An exposed β-strand poses a double chemical problem for a binder: its backbone needs hydrogen-bond partners to replace water, while the side chains around it mix aromatic, polar and charged groups. This site on ribosomal RNA small subunit methyltransferase G, from Pseudomonadota, presented such a strand, bordered by helices and loops.

Target sequence: MKEDEARAWLAERFPAAAVSRLAHFAEIVTQETERQNLISPSTIPLIWSRHIVDSAQLLSFAPATAQHWVDIGTGAGFPGIVAAILFDGQVTMIEPRAKRAIFLRKTAEALGVSAIVHQARAETAPVKQANIISARAVATVDALFGMTAQYRSPETTYLLPRGRTGQDEIVKARGEWHGTFHVEQSVTDPTSIILIATGVRARCSASR

Starting minibinder, 74 residues: MYYEFIARVPNRPPIIIFINTPVEADLSGREPFGPGDPDELPEEIREQVELVLRRYFGVNLRDVPFEFREIPER

Predicted structure:
């Protein structure tokens, strides 16, 4: 997806005020990447497709009844801050690195968005009952399901952007995890998918 | 039990859903599930598949031909 196409894609789907906030967020991330490793510098010219639309497309798969979105290892705020701008509900971001957590809080304030930022590891964050769990490039799918056991209920939907190896990760996860899985094509990259998982729960070792 | 559900909608790519569940399905007949016969699916699996089809694809399970099979574990 080209940058002009990415901006048009957003303008077609979201109010102008929301797109303006996304533009402000892009500027903030670009400036802060000079000070800390938020995004790869090679992706700055591609920020609208590689980061903003790559995050915003997840809104198309959010259940209409969802009220609480938890983003794991949000880093520079992808998808966490993008969701906080676009999602009509509560957004919680979990980021273990102090400098990044401070950046996320300052950024949410500067953008006028209400979001909760926990500086914590995913396994120990004081978060419960997520309707949506997202994570971009944080861990293997298998590990992520283990890390987020406290957050989920039977209705929880995982929205997981994955690269070329996404299908292989589904196969690997079935050894430890029950659930219902399908993939959606990424609008930004034909080699990328969004893994969608529901009803995720551990396989009991005595289950037979 | 690891299952693959495949819905075939005309002029669209197949919709593929994977289900990993303790629920056992009786597939001994091996006849194709014809259009509008989801009642041969175990209830838990049928509900999960219906949810995915409706929410993400705008498809009613009862309106589409589909295949449902167990995938062997290795």
């Amino acid at each position: 997806m080209k940058e002009d196409e990415a901006r048009a894609w957003l303008a077609e789907r979201f109010p102008a005020a929301a797109v303006s906030r996304l533009a402000h967020f892009a500027e903030i991330v670009t400036q802060e990447t000079e000070r800390q490793n938020l995004i790869s510098p090679s992706t700055i010219p591609l920020i609208w497709s590689r980061h903003i639309v790559d995050s915003a497309q997840l809104l198309s798969f959010a259940p209409a009844t969802a009220q609480h979105w938890v983003d794991i290892g949000t880093g520079a705020g992808f998808p966490g801050i993008v969701a906080a701008i676009l999602f009509d509900g509560q957004v919680t971001m979990i980021e273990p690195r102090a400098k990044r957590a401070i950046f996320l809080r300052k950024t949410a304030e500067a953008l006028g968005v209400s979001a909760i930022v926990h500086q914590a590891r995913a396994e120990t964050a004081p978060v419960k009952q997520a309707n949506i769990i997202s994570a971009r490039a944080v861990a293997t799918v298998d590990a992520l399901f283990g890390m987020t056991a406290q957050y989920r209920s039977p209705e929880t939907t995982y929205l997981l952007p994955r690269g070329r190896t996404g299908q292989d990760e589904i196969v690997k996860a079935r050894g430890e995890w029950h659930g219902t899985f399908h993939v959606e094509q990424s609008v930004t990259d034909p080699t990328s998918i969004i893994l969608i998982a529901t009803g995720v729960r551990a396989r009991c070792s005595a289950s037979r | 039990m690891y299952y693959e559900f495949i819905a075939r909608v005309p002029n669209r790519p197949p919709i593929i859903i994977f289900i990993n569940t303790p629920v056992e399905a009786d597939l001994s007949g091996r006849e194709p599930f014809g259009p509008g016969d989801p009642d041969e699916l175990p209830e838990e699996i049928r509900e999960q598949v219906e949810l995915v089809l409706r929410r993400y694809f705008g498809v009613n399970l009862r309106d589409v031909p589909f295949e449902f099979r167990e995938i062997p574990e290795r």

Nothing was measured in a laboratory: every structure and every outcome here was a computational prediction.

At the start, the binder's second strand paired with the target through backbone hydrogen bonds, Phe18 to target Phe181 and Asn20 to target Gly179. The binder's first helix laid Val52, Tyr56 and Phe57 against target His182, and its Tyr2 rested on target Arg174. Each candidate was made from the incumbent, the best design so far, and compared with it.

E73G, in the binder's C-terminal loop, was predicted to be tolerated, with no real change in rank. Glu73 had no stable partner, and glycine only grazed target Arg174. A hydrogen bond appeared between binder Gln48 and target Thr198, but the starting design remained the incumbent.

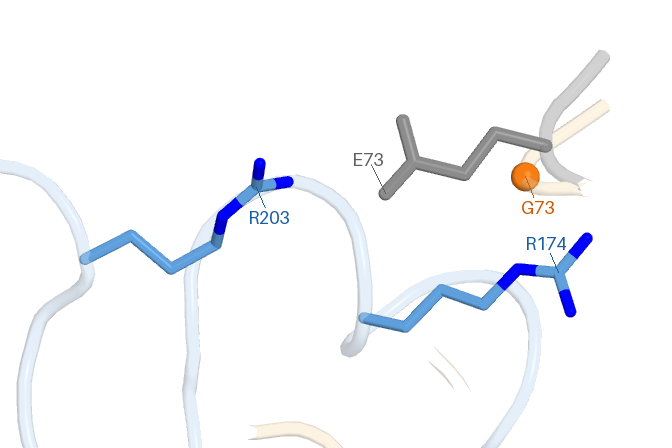
E73G beside target Arg174 and Arg203, with the old side chain in gray, the new one in orange and target residues in blue. Each close-up shows one of several predicted models, with close polar atoms joined by dashes; the text follows the consensus of the predictions, so the two can differ.

With Y56R, in the first helix, the modelled interface deteriorated sharply. The tyrosine had nestled against target Phe61, His182 and Ile196, a largely nonpolar patch that probably suited a ring better than a charged guanidinium group. The edited binder could not be placed reliably, so the arginine's contacts were unknown.

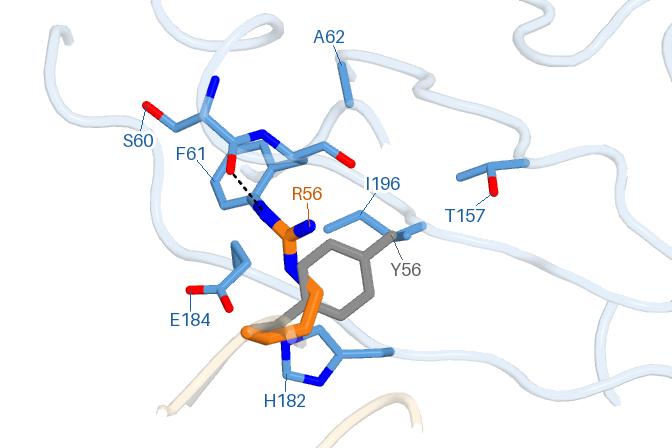
Y56R among target residues including Phe61, His182, Glu184 and Ile196.

F18W, on the second strand, was predicted to be highly advantageous and gave a new incumbent. Phenylalanine had leaned on target Ile170. Tryptophan kept that contact and the backbone bond to target Phe181 while also packing against Gln167, Phe181 and His182. The larger indole apparently covered surface beside the paired strands that a phenyl ring could not reach.

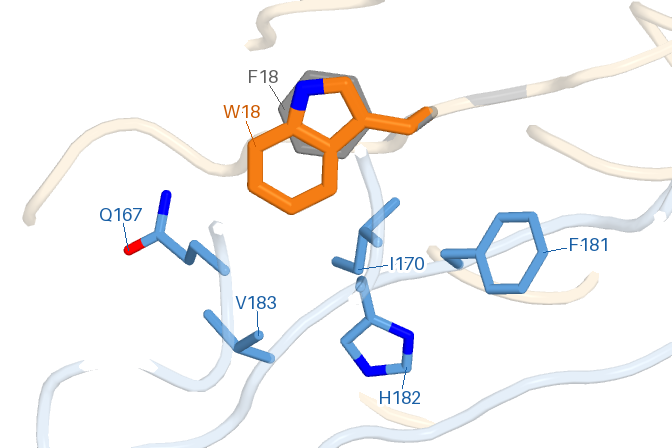
F18W with target Gln167, Ile170, Phe181, His182 and Val183.

E73H left the ranking essentially unchanged and was not kept. In the new incumbent, binder Glu73 formed a salt bridge with target Arg203 and hydrogen-bonded through its backbone to target Arg174, whereas histidine merely brushed Arg174. These links from the binder's tail therefore seemed to contribute little.

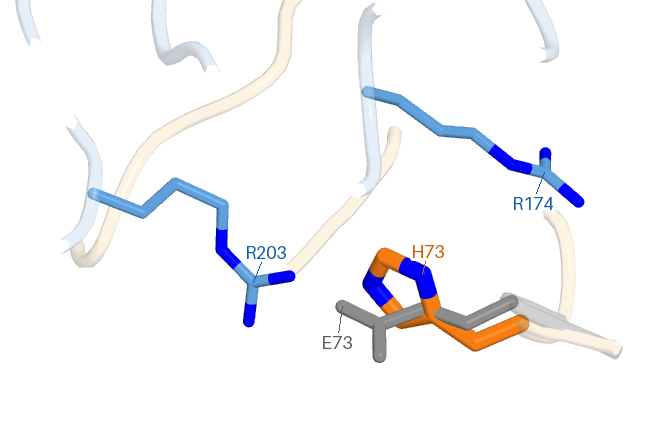
E73H near target Arg174 and Arg203.

Y56K made the modelled interaction much weaker. Lysine still lay against target Phe61, but lost the tyrosine's hydrogen bond to that residue's backbone and its packing with His182 and Ile196. Binder Trp18 also shifted from target Gln167 and Ile170 to Arg174, and new hydrogen bonds from binder Tyr2 and Asn20 did not compensate. A flexible, charged chain was probably a poor substitute for the flat ring.

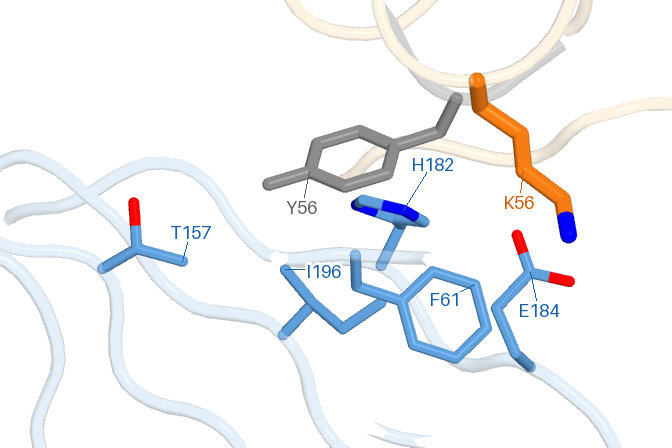
Y56K with target Phe61, Thr157, His182, Glu184 and Ile196.

W18R was predicted to destabilize the complex severely. Arginine preserved the backbone bond to target Phe181 but none of the indole's packing. This suggested that strand pairing alone was insufficient, and that a long side chain could not stand in for a broad aromatic one.

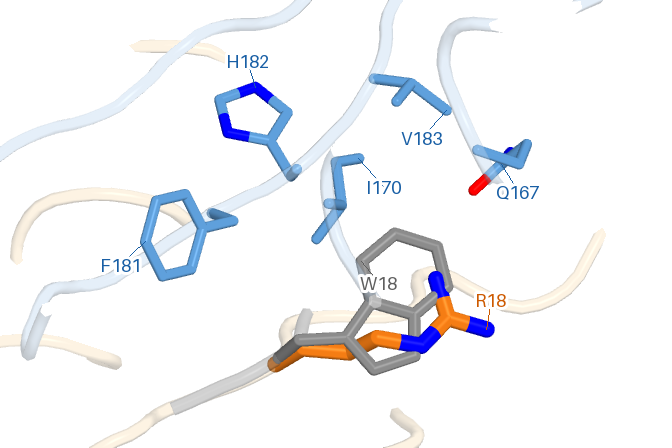
W18R beside target residues including Gln167, Ile170 and Phe181.

A candidate combining W18S and I19F on the second strand with R55K in the first helix ranked far lower. It yielded no trustworthy bound arrangement. Previously, binder Ile19 had only skimmed target Gly179 and Thr180, and binder Arg55 had rested on target Pro63. Losing the indole was a plausible cause, though the three effects could not be separated.

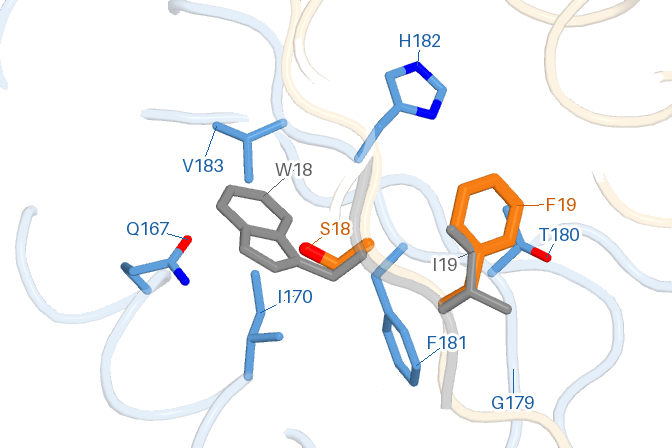
W18S and I19F with target Gln167, Ile170 and the stretch from Gly179 to Val183.

R55A was predicted to be tolerated, without displacing the incumbent. Alanine gave up the contact with target Pro63, which thus appeared dispensable. Binder Trp18 again traded target Gln167 and Ile170 for Arg174, so that shift was not in itself a sign of damage.

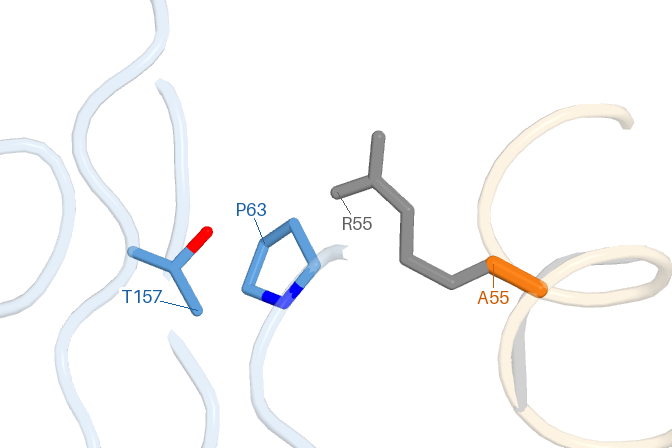
R55A near target Pro63 and Thr157.

When W18Y was joined by the loop edits I71V and E73R, the modelled interface deteriorated. Binder Tyr18 hydrogen-bonded to target Gln167 and retained Ile170 and Phe181, but no longer packed against His182. Val71, like the isoleucine before it, scarcely met target Arg174. Arg73 put a positive charge beside target Arg203 in place of a salt bridge, and binder Gln48 lost its hydrogen bond to target Thr180. The smaller ring, the repulsion or both may have been responsible.

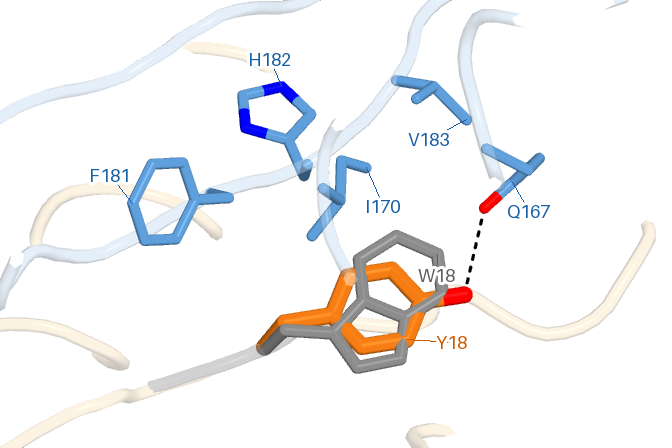
W18Y with target Gln167, Ile170, Phe181, His182 and Val183.

F68Y, on the binder's third strand, was predicted to be damaging. Neither ring made lasting contact with the target, so the contacts did not explain the result.

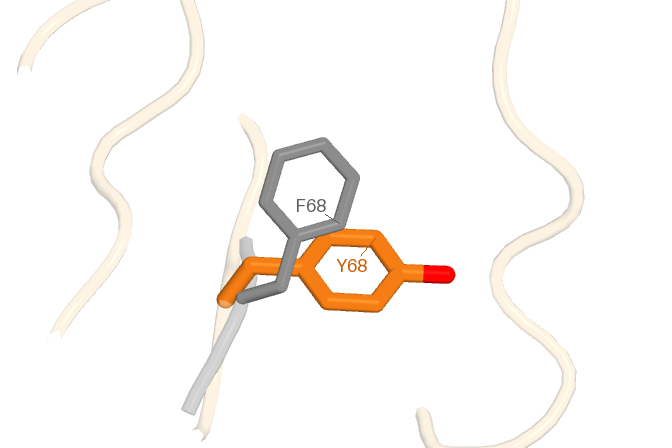
F68Y, with no target residue close enough to be drawn.

The combination of I17V, P22Q and Y56P ranked far below the incumbent. Binder position 17 kept its glancing contact with the target strand, and loop position 22 still lay against target His178. Pro56, however, retained only target Phe61 among the tyrosine's partners, and binder Trp18 lost Gln167 and Ile170. Proline removes the aromatic ring and tends to disrupt helices, which made it the likeliest cause, although it was not tested alone.

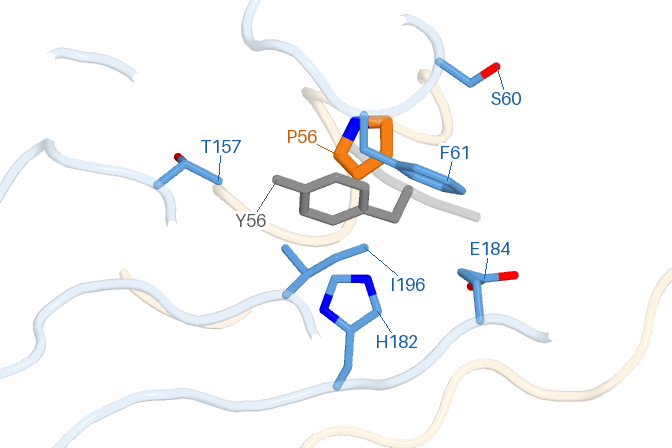
Y56P among target residues including Phe61, His182 and Ile196.

Y2L, on the first strand, made the modelled interaction stronger and was carried forward alongside Trp18. Leucine packed against target Arg174 as tyrosine had, and the backbone of binder Ile71 gained a hydrogen bond to the same arginine. A compact aliphatic group may have fitted the arginine's hydrocarbon stem while leaving room for that bond.

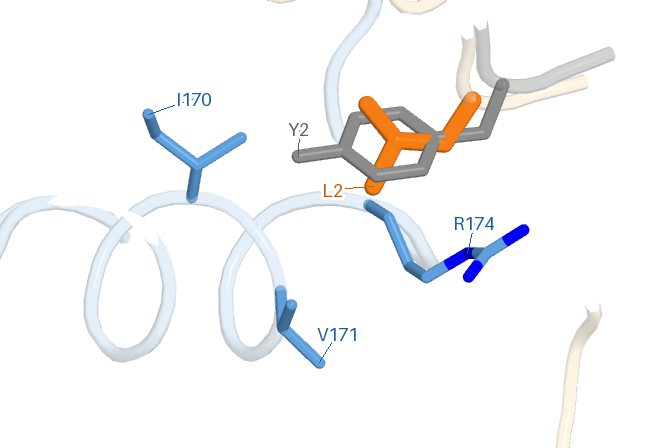
Y2L beside target Ile170, Val171 and Arg174.

Together, L2E, E4S and Q48Y were predicted to destabilize the complex. Binder Glu2 stayed against target Arg174 and added a salt bridge to it. Nearby position 4 had no persistent target contact either way, and helix position 48 lay on target Thr180 as glutamine or tyrosine. Contacts around binder Trp18 and Asn20 rearranged, but no single cause stood out. The new salt bridge did not secure a gain, perhaps because pairing charges costs them some of their hydration.

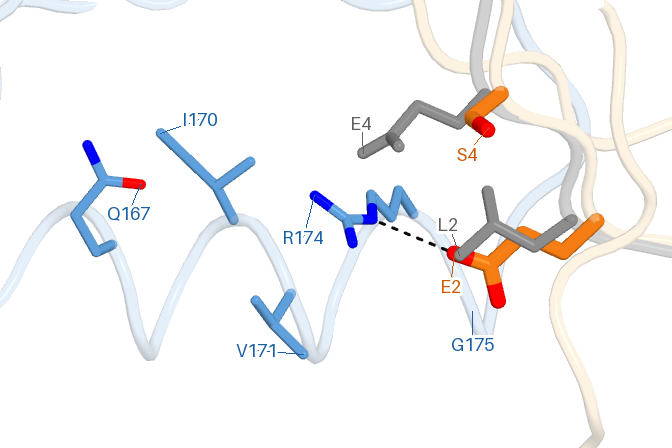
L2E and E4S near target residues including Ile170, Val171 and Arg174.

Y56Q was predicted to be severely damaging. Glutamine reproduced the hydrogen bond to the backbone of target Phe61 and still touched Phe61 and His182, but lost Ile196. An added contact between binder Trp18 and target Val183 did not make up the difference. As with arginine, lysine and proline, the missing feature seemed to be an aromatic ring spanning the whole patch.

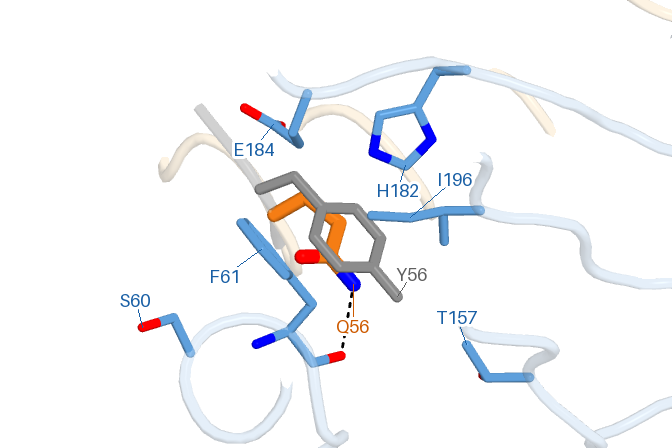
Y56Q with target residues including Phe61, His182 and Ile196.

L51D, in the first helix, ranked level with the incumbent and was not adopted. Neither residue engaged the target consistently. Binder Tyr56 lost its hydrogen bond to the backbone of target Phe61 at no evident cost, further suggesting that its packing mattered more than that bond.

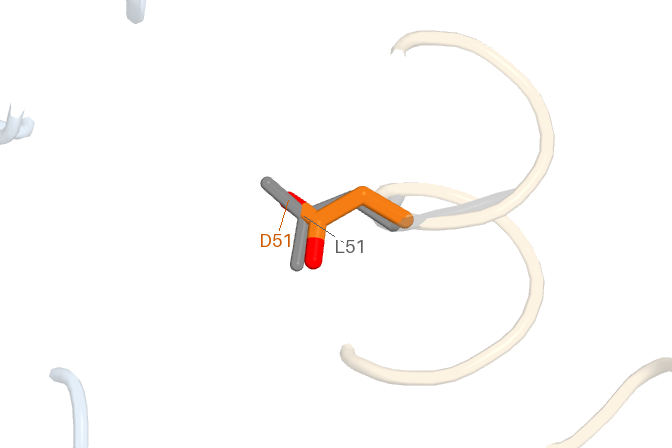
L51D, with no target residue near enough to appear.

With the loop edits P22D, E31T and P32E, the modelled interface improved, and all three were kept. Binder Asp22 maintained the proline's packing against target His178 and added a hydrogen bond, a natural pairing of carboxylate and imidazole. Positions 31 and 32 had no regular target contact before or after. Binder Trp18 moved from target Gln167 and Ile170 to Arg174, while binder Asn20 exchanged packing on Arg174 for Trp177 and gained a hydrogen bond to the Gly175 backbone. Asp22 offered the most direct explanation, but no candidate isolated it.

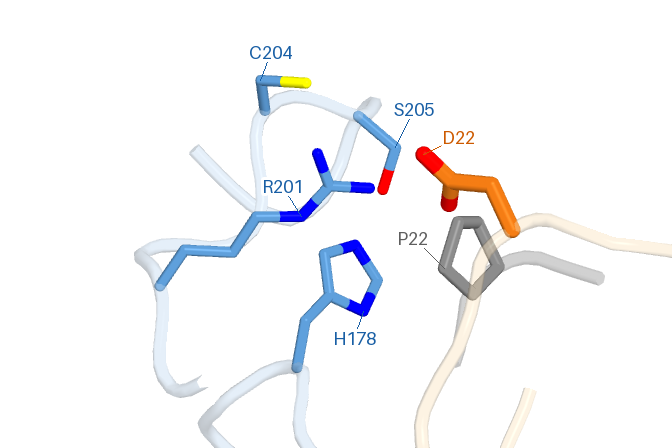
P22D with target His178, Arg201, Cys204 and Ser205.

That candidate was the best overall. It carried Y2L, F18W, P22D, E31T and P32E, ranked far higher than the start and had a confidently predicted interface.

Final sequence: MLYEFIARVPNRPPIIIWINTDVEADLSGRTEFGPGDPDELPEEIREQVELVLRRYFGVNLRDVPFEFREIPER

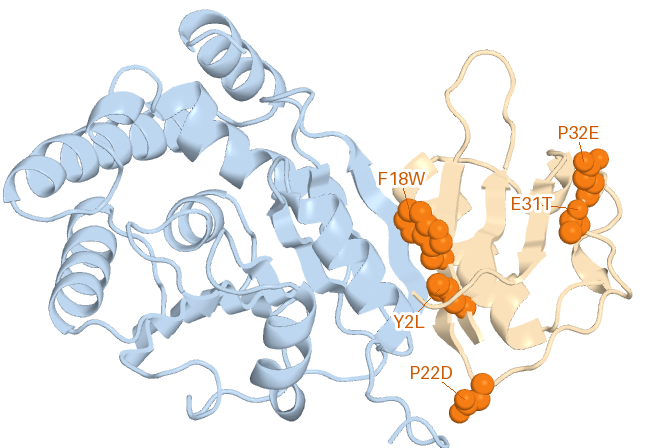
The whole final complex, with the target in pale blue, the binder in pale orange and side chains that differ from the start as orange spheres.

The predictions favored a binder that paired a strand with target Gly179 and Phe181 and supported that pairing with large aromatic side chains. Binder position 18 did best as tryptophan, which finally lay against target Arg174, Phe181 and His182. Position 56 did best as tyrosine, spanning target Phe61, His182 and Ile196. Leucine was preferred to tyrosine at binder position 2, against target Arg174, and aspartate at position 22 possibly helped by hydrogen-bonding to target His178. Binder Asn20, bonded to the target backbone, and Val52 and Phe57, resting on target His182, also lined the interface but were never varied.

Binder positions 51, 55 and 73 tolerated the single edits tried, although a positive charge near target Arg203 remained suspect, and F68Y showed that an edit away from the target could still cost rank. Above all, the predictions argued against replacing the aromatic rings at binder positions 18 and 56 with charged or smaller polar side chains, even where the hydrogen bonds survived.